A tyrosine sits in a loop near the N-terminus of RutC, an aminoacrylate peracid reductase from Pseudomonadota, and the starting nanobody in this study gathered side chains from CDR1 and CDR3 around it. None of the binders described here was made or assayed, so every structure and every effect on binding is a computed prediction.

RutC, the target: MAIRTIYSPKVLVSPNPHSQATMAGNHFYTATVSLDLEGKVVGVGDIRAQTRQALTNLTHLLEAAGGTLKDVARVMIYLSDMRYFQGMNEAYREFFHGDVLPSRATVTGTFGIPELLVEFDVIAHIEND

The starting nanobody: EVQLLESGGGLVQPGGSLRLSCAASGFTGRGIHMSWVRQAPGKGPEWVSAIEENTGKTDYADSVKGRFTISRDNSKNTLYLQMNSLRAEDTAVYYCAKIVLVDGQLKLYRGQGTLVTVSS

Predicted structure:
Amino acid sequence: MAIRTIYSPKVLVSPNPHSQATMAGNHFYTATVSLDLEGKVVGVGDIRAQTRQALTNLTHLLEAAGGTLKDVARVMIYLSDMRYFQGMNEAYREFFHGDVLPSRATVTGTFGIPELLVEFDVIAHIEND
Amino acid sequence: EVQLLESGGGLVQPGGSLRLSCAASGFTGRGIHMSWVRQAPGKGPEWVSAIEENTGKTDYADSVKGRFTISRDNSKNTLYLQMNSLRAEDTAVYYCAKIVLVDGQLKLYRGQGTLVTVSS
């Protein structure tokens, strides 16, 4: 089972040595943050804006893999500070709604770009037949 | 050395048309996509359209769908954007971008841009 790179022209291409997302069989893997196509943080100081941008980036990558947000099975959420939890949840609900929601955990972490407030680490299962 | 050189921008009245070109040269990796991204004054960059180099598959932002057409001339390594029914909100600097795969890593290249002004 070959691992293939997934890429979207709507999402930043990092100068670092990683793909935007990968597929191994039907399993999709990525992590997204609130960066625009120039690599600038969208919504500095604004957890809701950052959540929306990061999840919009996720939507584009799922699209490139032939999937949608409904294919997401697991989300690991990193926050720079737990005080952002409620604001993150409010924006998150705009993207993840319906009968089956992905499993989820939320913890704190430190980001290499200090203005980042949130990161979404995502696994999806995408049927392409 | 890699180059992306955009041309074809200018001043046009609403409802008018322009054709942008982007000449690509010096690339050694496997081409994945070419795209157009625009940036209006005081705003962040907005993806406009892309074409997959392998398949020719195209995609468009909703704001331009039906009015803009992306195409490529592989023999001349040139990307085009035909812009019809132009509106004031299409005013922006338009950048050509190319994604290549080199040693397993995606690399993005972007030109210097060409200004499109839509004004009555």

Residues are numbered sequentially along each chain, without an antibody numbering scheme. The tyrosine was RutC's Tyr7, and it touched the nanobody's Ile32, His33, Ile99 and Leu106. Nearby, the target's Pro9 lay against the binder's His33, Trp47 and Ala50, while target Lys10 met binder Trp47 and formed a salt bridge with binder Asp59.

In CDR3, Ile99 and Leu108 covered the target's Val13, and Gln105 made a hydrogen bond to the backbone of target Pro15. The framework contributed too, with Val37 against target Leu37 and Pro45 resting on the target loop from Asp36 to Glu38.

A script chose the mutations, all of them in the nanobody. Each variant was built on the best design so far, called the template, and compared with it.

## Variant 1: His33→Arg

His33→Arg, in CDR1, was predicted to be damaging. The histidine had rested against the target's Tyr7 and Pro9, whereas the arginine variant could not be placed reliably on RutC. A tyrosine ring and a proline ring offer largely nonpolar surfaces, which probably suited a compact, flat side chain better than a long, charged one. The template kept His33.

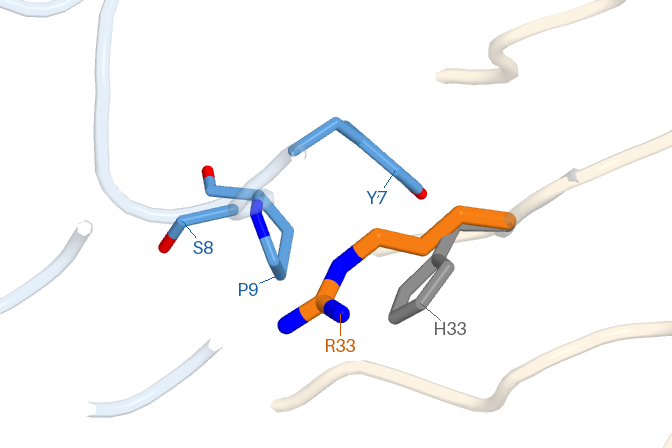
His33→Arg laid onto the template's pose, with the old side chain in gray, the new one in orange, and the target's Tyr7, Ser8 and Pro9 in blue. Here and below, any dashes link polar atoms that lie close in one sampled model; only those that persist from model to model count as bonds in the text.

## Variant 2: Asp103→Asn

Asp103→Asn, in CDR3, scored about level with the template. The mutation removed a negative charge while preserving the side chain's shape, and neither residue made a lasting contact with RutC. The charge at this position therefore seemed to matter little, and the mutation was not carried forward.

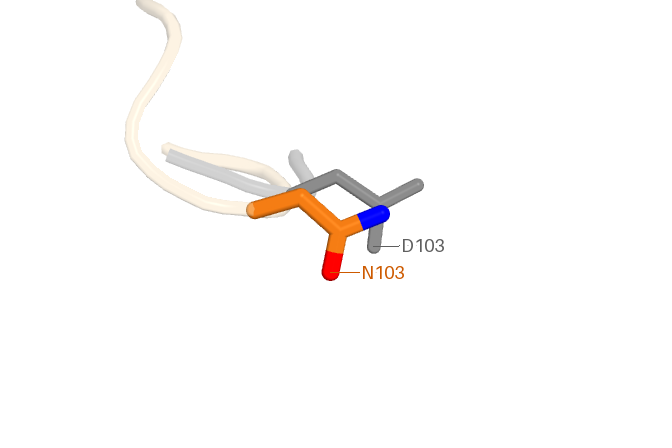
Asp103→Asn, with no target residue near enough to be drawn.

## Variant 3: Ile32→Met + Ala50→Val

The pair Ile32→Met + Ala50→Val scored below the template and was dropped. Ile32 in CDR1 had touched the target's Tyr7, and Ala50 in CDR2 had touched its Pro9, but the variant had no dependable binding pose. Valine branches right next to the backbone and may have sat awkwardly against the proline, while methionine is more flexible than isoleucine. Either mutation, or both, could have caused the loss.

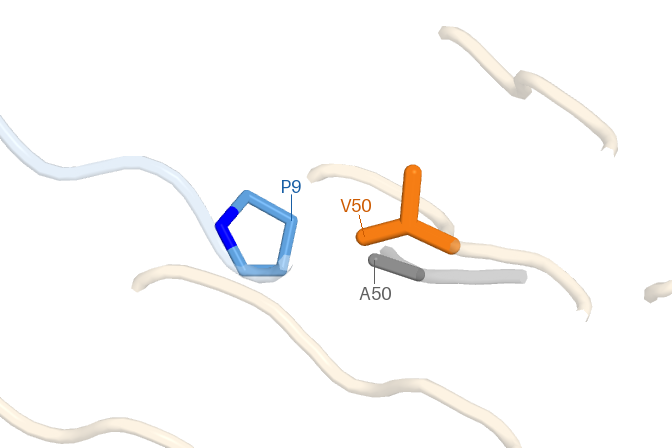
Ala50→Val beside the target's Pro9.

## Variant 4: Ile99→Leu

In CDR3, Ile99→Leu was predicted to be tolerated, with no real gain or loss. Leucine lay against the target's Tyr7 and Val13, just as isoleucine had. The two side chains are equal in size and differ in where they branch, so this hydrophobic contact apparently did not depend on one exact shape. Ile99 stayed in the template.

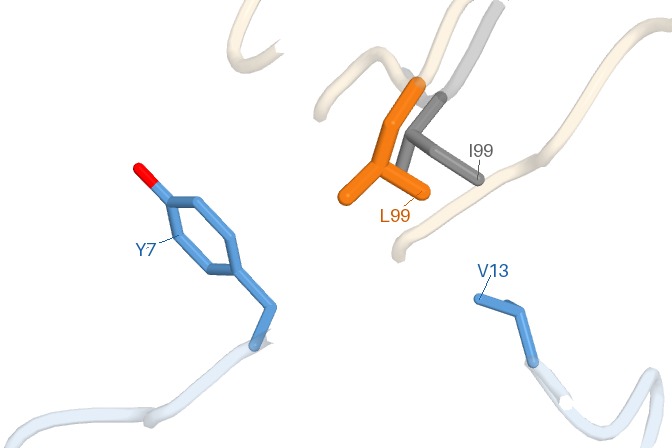
Ile99→Leu with the target's Tyr7 and Val13.

## Variant 5: Ser35→His + Ile99→Trp

Ser35→His + Ile99→Trp was predicted to be damaging. Ser35, at the end of CDR1, had made no consistent contact with RutC, while Ile99 had met the target's Tyr7 and Val13. With both replaced, no trustworthy pose emerged. Enlarging two side chains at once may have crowded this face of the nanobody, although their separate effects could not be told apart. Neither was kept.

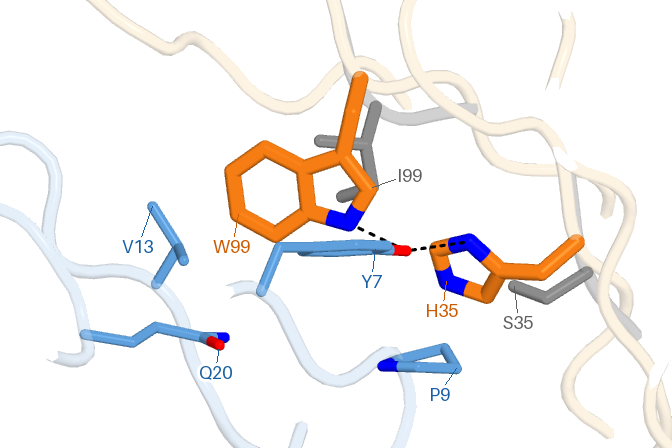
Ser35→His + Ile99→Trp with the target's Tyr7, Pro9, Val13 and Gln20.

## Variant 6: Ile32→Thr

Ile32→Thr scored above the template. Threonine retained the branched shape of isoleucine in a smaller, more polar form, and it stayed against the target's Tyr7. No new partner or hydrogen bond appeared, so the contacts did not explain the gain. This variant became the template.

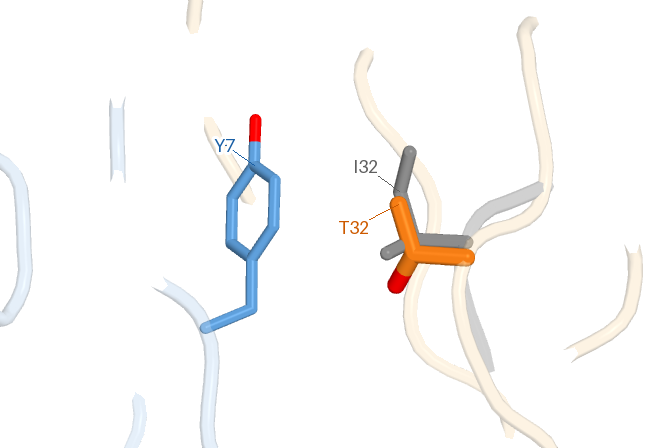
Ile32→Thr next to the target's Tyr7.

## Variant 7: His33→Phe

His33→Phe was predicted to be strongly advantageous. Phenylalanine touched the same target residues as histidine, Tyr7 and Pro9, which suggested that the difference lay in the quality of the contact.

Histidine has ring nitrogens that give up favorable interactions with water when they are buried. Phenylalanine offers a slightly larger, nonpolar ring, and such rings tend to pack well against both tyrosine and proline. That closer chemical match was the likely source of the gain, and Phe33 joined Thr32 in the template.

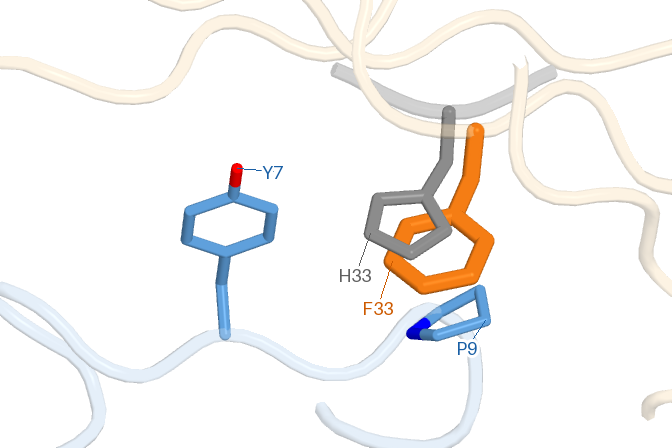
His33→Phe with the target's Tyr7 and Pro9.

## Variant 8: Thr32→Ile + Asn54→Lys

Thr32→Ile + Asn54→Lys, which restored the original residue in CDR1 and added a positive charge in CDR2, scored above the template. Position 32 touched the target's Tyr7 before and after, and position 54 had no steady partner in either form. Elsewhere, the binder's Leu101 came into contact with target Tyr7, and its Trp47 regained the contact with target Pro9 seen in the starting design.

These shifts hinted at a snugger fit, but neither mutation could be credited alone. Isoleucine may have suited position 32 better once its neighbor was phenylalanine, or the lysine may have helped indirectly. The new template carried Ile32, Phe33 and Lys54.

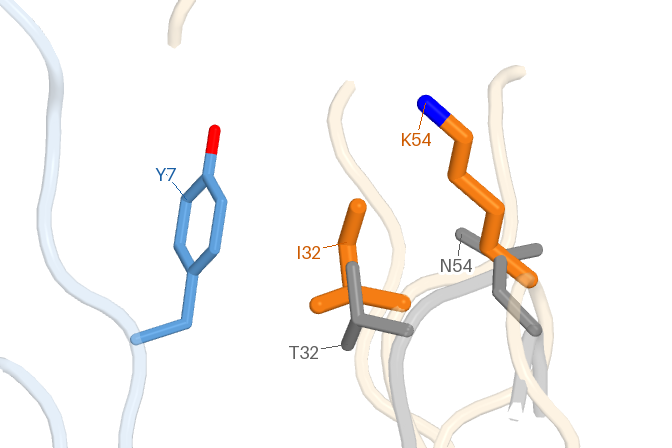
Thr32→Ile + Asn54→Lys, shown with the target's Tyr7.

## Variant 9: Phe33→Arg

With Phe33→Arg, the design scored far below the template. The phenyl ring that had lain on the target's Tyr7 and Pro9 was gone, and the nanobody no longer settled into a convincing pose. Arginine had now fared poorly here in two backgrounds, consistent with a nonpolar patch that disfavors a buried charge. Phe33 was retained.

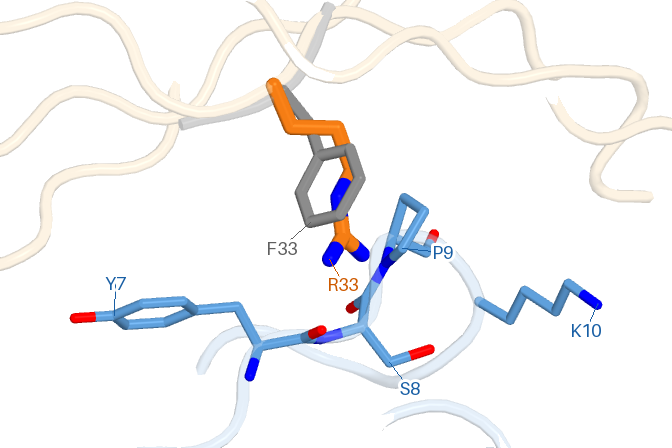
Phe33→Arg laid onto the template's pose, with the target's Tyr7, Ser8, Pro9 and Lys10.

## Variant 10: Gln105→Thr

The CDR3 mutation Gln105→Thr was predicted to be damaging. In the template, glutamine hydrogen-bonded to the backbone of the target's Pro15 and Asn16, whereas threonine held no stable contact. Threonine can form hydrogen bonds too, but its hydroxyl sits close to its own main chain and probably could not span the gap. The template kept its glutamine.

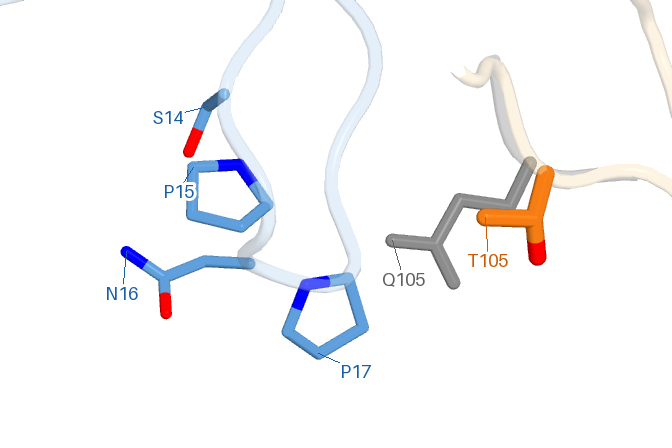
Gln105→Thr beside the target's Ser14, Pro15, Asn16 and Pro17.

## Variant 11: Ile32→Pro + Leu101→Ile

Ile32→Pro + Leu101→Ile scored far below the template and was discarded. Both positions, one in CDR1 and one in CDR3, still touched the target's Tyr7, so the contacts alone did not account for the drop. Proline restricts the backbone and lacks an amide hydrogen, which could have strained CDR1, but this variant by itself could not separate the two mutations.

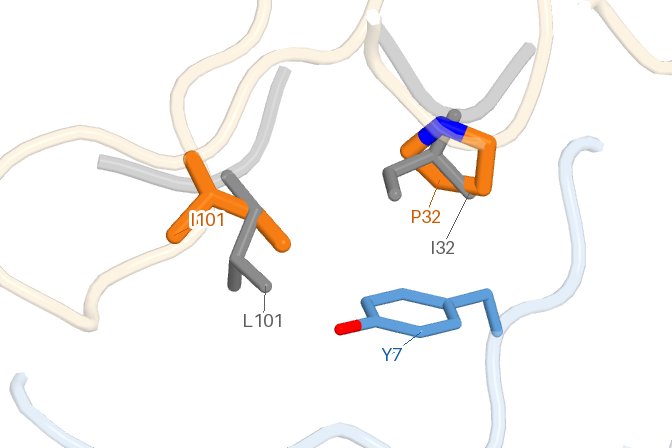
Ile32→Pro + Leu101→Ile with the target's Tyr7.

## Variant 12: Leu101→Ile

On its own, Leu101→Ile was predicted to be tolerated, scoring about the same as the template. Isoleucine took over leucine's contact with the target's Tyr7, and either aliphatic side chain seemed adequate there. This pointed to the binder's Pro32, alone or in combination with Ile101, as the cause of the previous variant's large loss. The template stayed as it was.

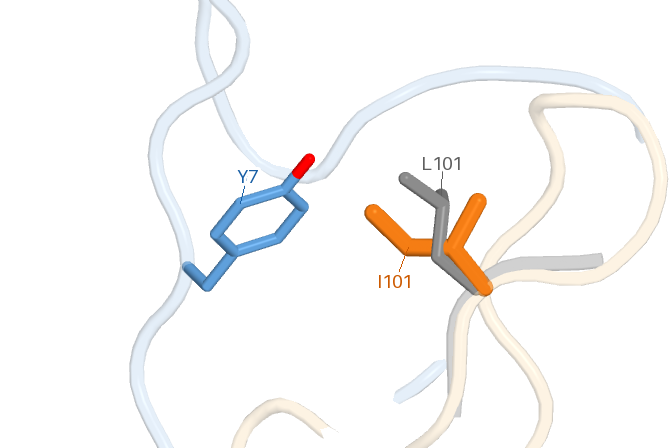
Leu101→Ile next to the target's Tyr7.

## Variant 13: Ala50→Ile

Ala50→Ile was predicted to be severely damaging. Alanine's methyl group had sat against the target's Pro9, and with isoleucine there was no reliable pose to examine. Like the valine in variant 3, isoleucine branches at its first side-chain carbon, the beta carbon. Bulk so close to the backbone has little freedom to move aside, and it may have disturbed the seating of the proline. Ala50 remained.

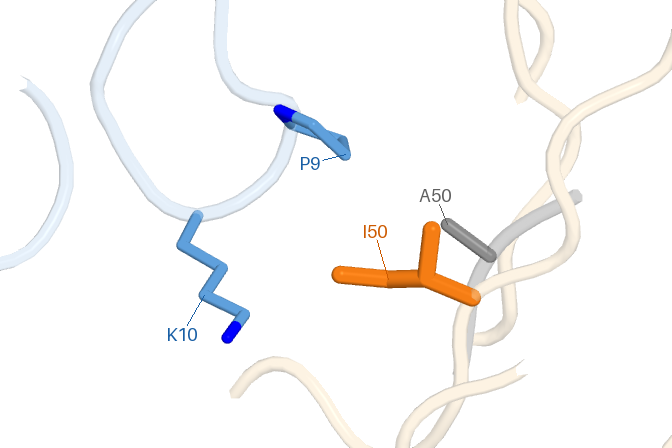
Ala50→Ile with the target's Pro9 and Lys10.

## Variant 14: Ile32→Val + Gln105→Val

Combining Ile32→Val + Gln105→Val gave a design that scored far below the template. Val32 no longer held steady contact with the target's Tyr7, and Val105, with no polar side-chain group, lost the hydrogen bonding to target Pro15 and Asn16. The binder's Leu101 also came away from target Tyr7, and its Leu106 from target Gln20.

Shortening both side chains appeared to loosen CDR3 beyond the mutated position. The loss at 105 echoed variant 10, though each mutation's share was unknown, and neither was carried forward.

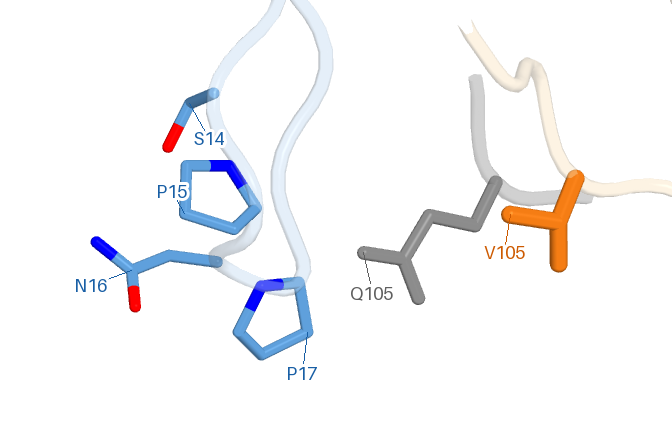
Gln105→Val beside the target's Ser14, Pro15, Asn16 and Pro17.

## Variant 15: Ile32→Met + Phe33→Ile

The neighboring mutations Ile32→Met + Phe33→Ile scored below the template. Met32 still touched the target's Tyr7, and Ile33 still met its Tyr7 and Pro9. The binder's Gln39 gained a hydrogen bond to target Glu38, while its Leu101 lost contact with target Tyr7.

One plausible reading was that position 33 benefited from a flat ring as well as from hydrophobicity, but the methionine could also have been responsible. The added hydrogen bond evidently did not compensate, and the template was unchanged.

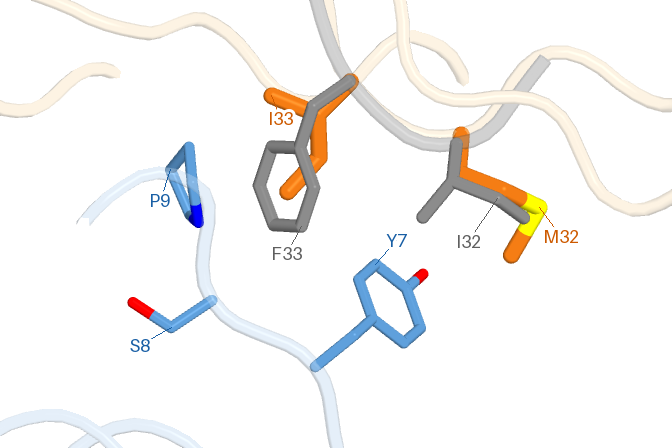
Ile32→Met + Phe33→Ile with the target's Tyr7, Ser8 and Pro9.

## Variant 16: Ala50→Phe + Ile99→Phe

Ala50→Phe + Ile99→Phe was predicted to be tolerated, finishing roughly even with the template. Phe50 kept the contact with the target's Pro9 and extended to its Lys10. Phe99 lay against target Pro9 and Val13, as Ile99 did in this template. Around them, the binder's Trp47 lost touch with target Pro9, and its Leu106 exchanged target Gln20 for Val13.

Size alone therefore seemed unlikely to explain the earlier trouble at position 50. Phenylalanine is unbranched at the beta carbon and may have swung its ring into available space, although the accompanying mutation at 99 could have helped. With no clear gain, the pair was not adopted.

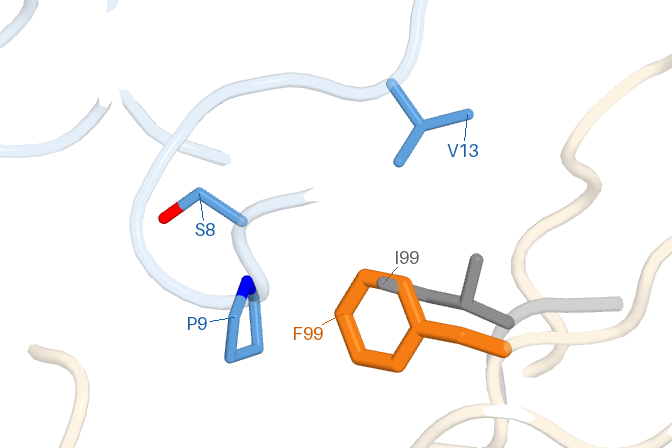
Ile99→Phe with the target's Ser8, Pro9 and Val13.

## The final design

The best design was variant 8, which scored far above the starting nanobody. Because position 32 had returned to isoleucine, it differed from the start only by His33→Phe + Asn54→Lys, and its interface was predicted with confidence.

Its sequence: EVQLLESGGGLVQPGGSLRLSCAASGFTGRGIFMSWVRQAPGKGPEWVSAIEEKTGKTDYADSVKGRFTISRDNSKNTLYLQMNSLRAEDTAVYYCAKIVLVDGQLKLYRGQGTLVTVSS

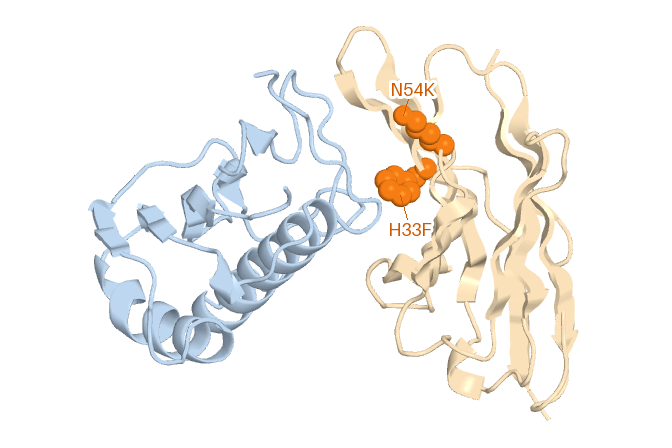
The whole final complex, with RutC in pale blue, the nanobody in pale orange, and the side chains from His33→Phe + Asn54→Lys as orange spheres.

## What RutC wants from a binder

Above all, the predictions favored nonpolar cover for the target's Tyr7 and Pro9. Phenylalanine at binder position 33 touched both and gave the largest single gain. It was supported by Ile32, Leu101 and Leu106 on the tyrosine, by Trp47, Ala50 and Ile99 on the proline, and by Ile99 and Leu108 on target Val13. Some of these binder positions had latitude: threonine did well at 32 in the starting background, leucine served at 99, isoleucine served at 101, and phenylalanines were accepted together at 50 and 99.

Beside that patch, the predictions favored a long polar side chain at binder position 105, where glutamine reached the backbone of target Pro15 and Asn16. The final model also held salt bridges from binder Asp59 to target Lys10 and from binder Arg110 to target Glu38, with the framework's Val37 and Pro45 against the loop around target Leu37. The salt bridges and framework packing were never varied, so their importance remained untested.

The choices to avoid, on these predictions, were arginine at 33, short side chains at 105, and probably proline at 32 and beta-branched residues at 50. The binder they favored set an aromatic ring against RutC's tyrosine and proline, surrounded it with hydrophobic side chains, and kept a glutamine within reach of the target's backbone.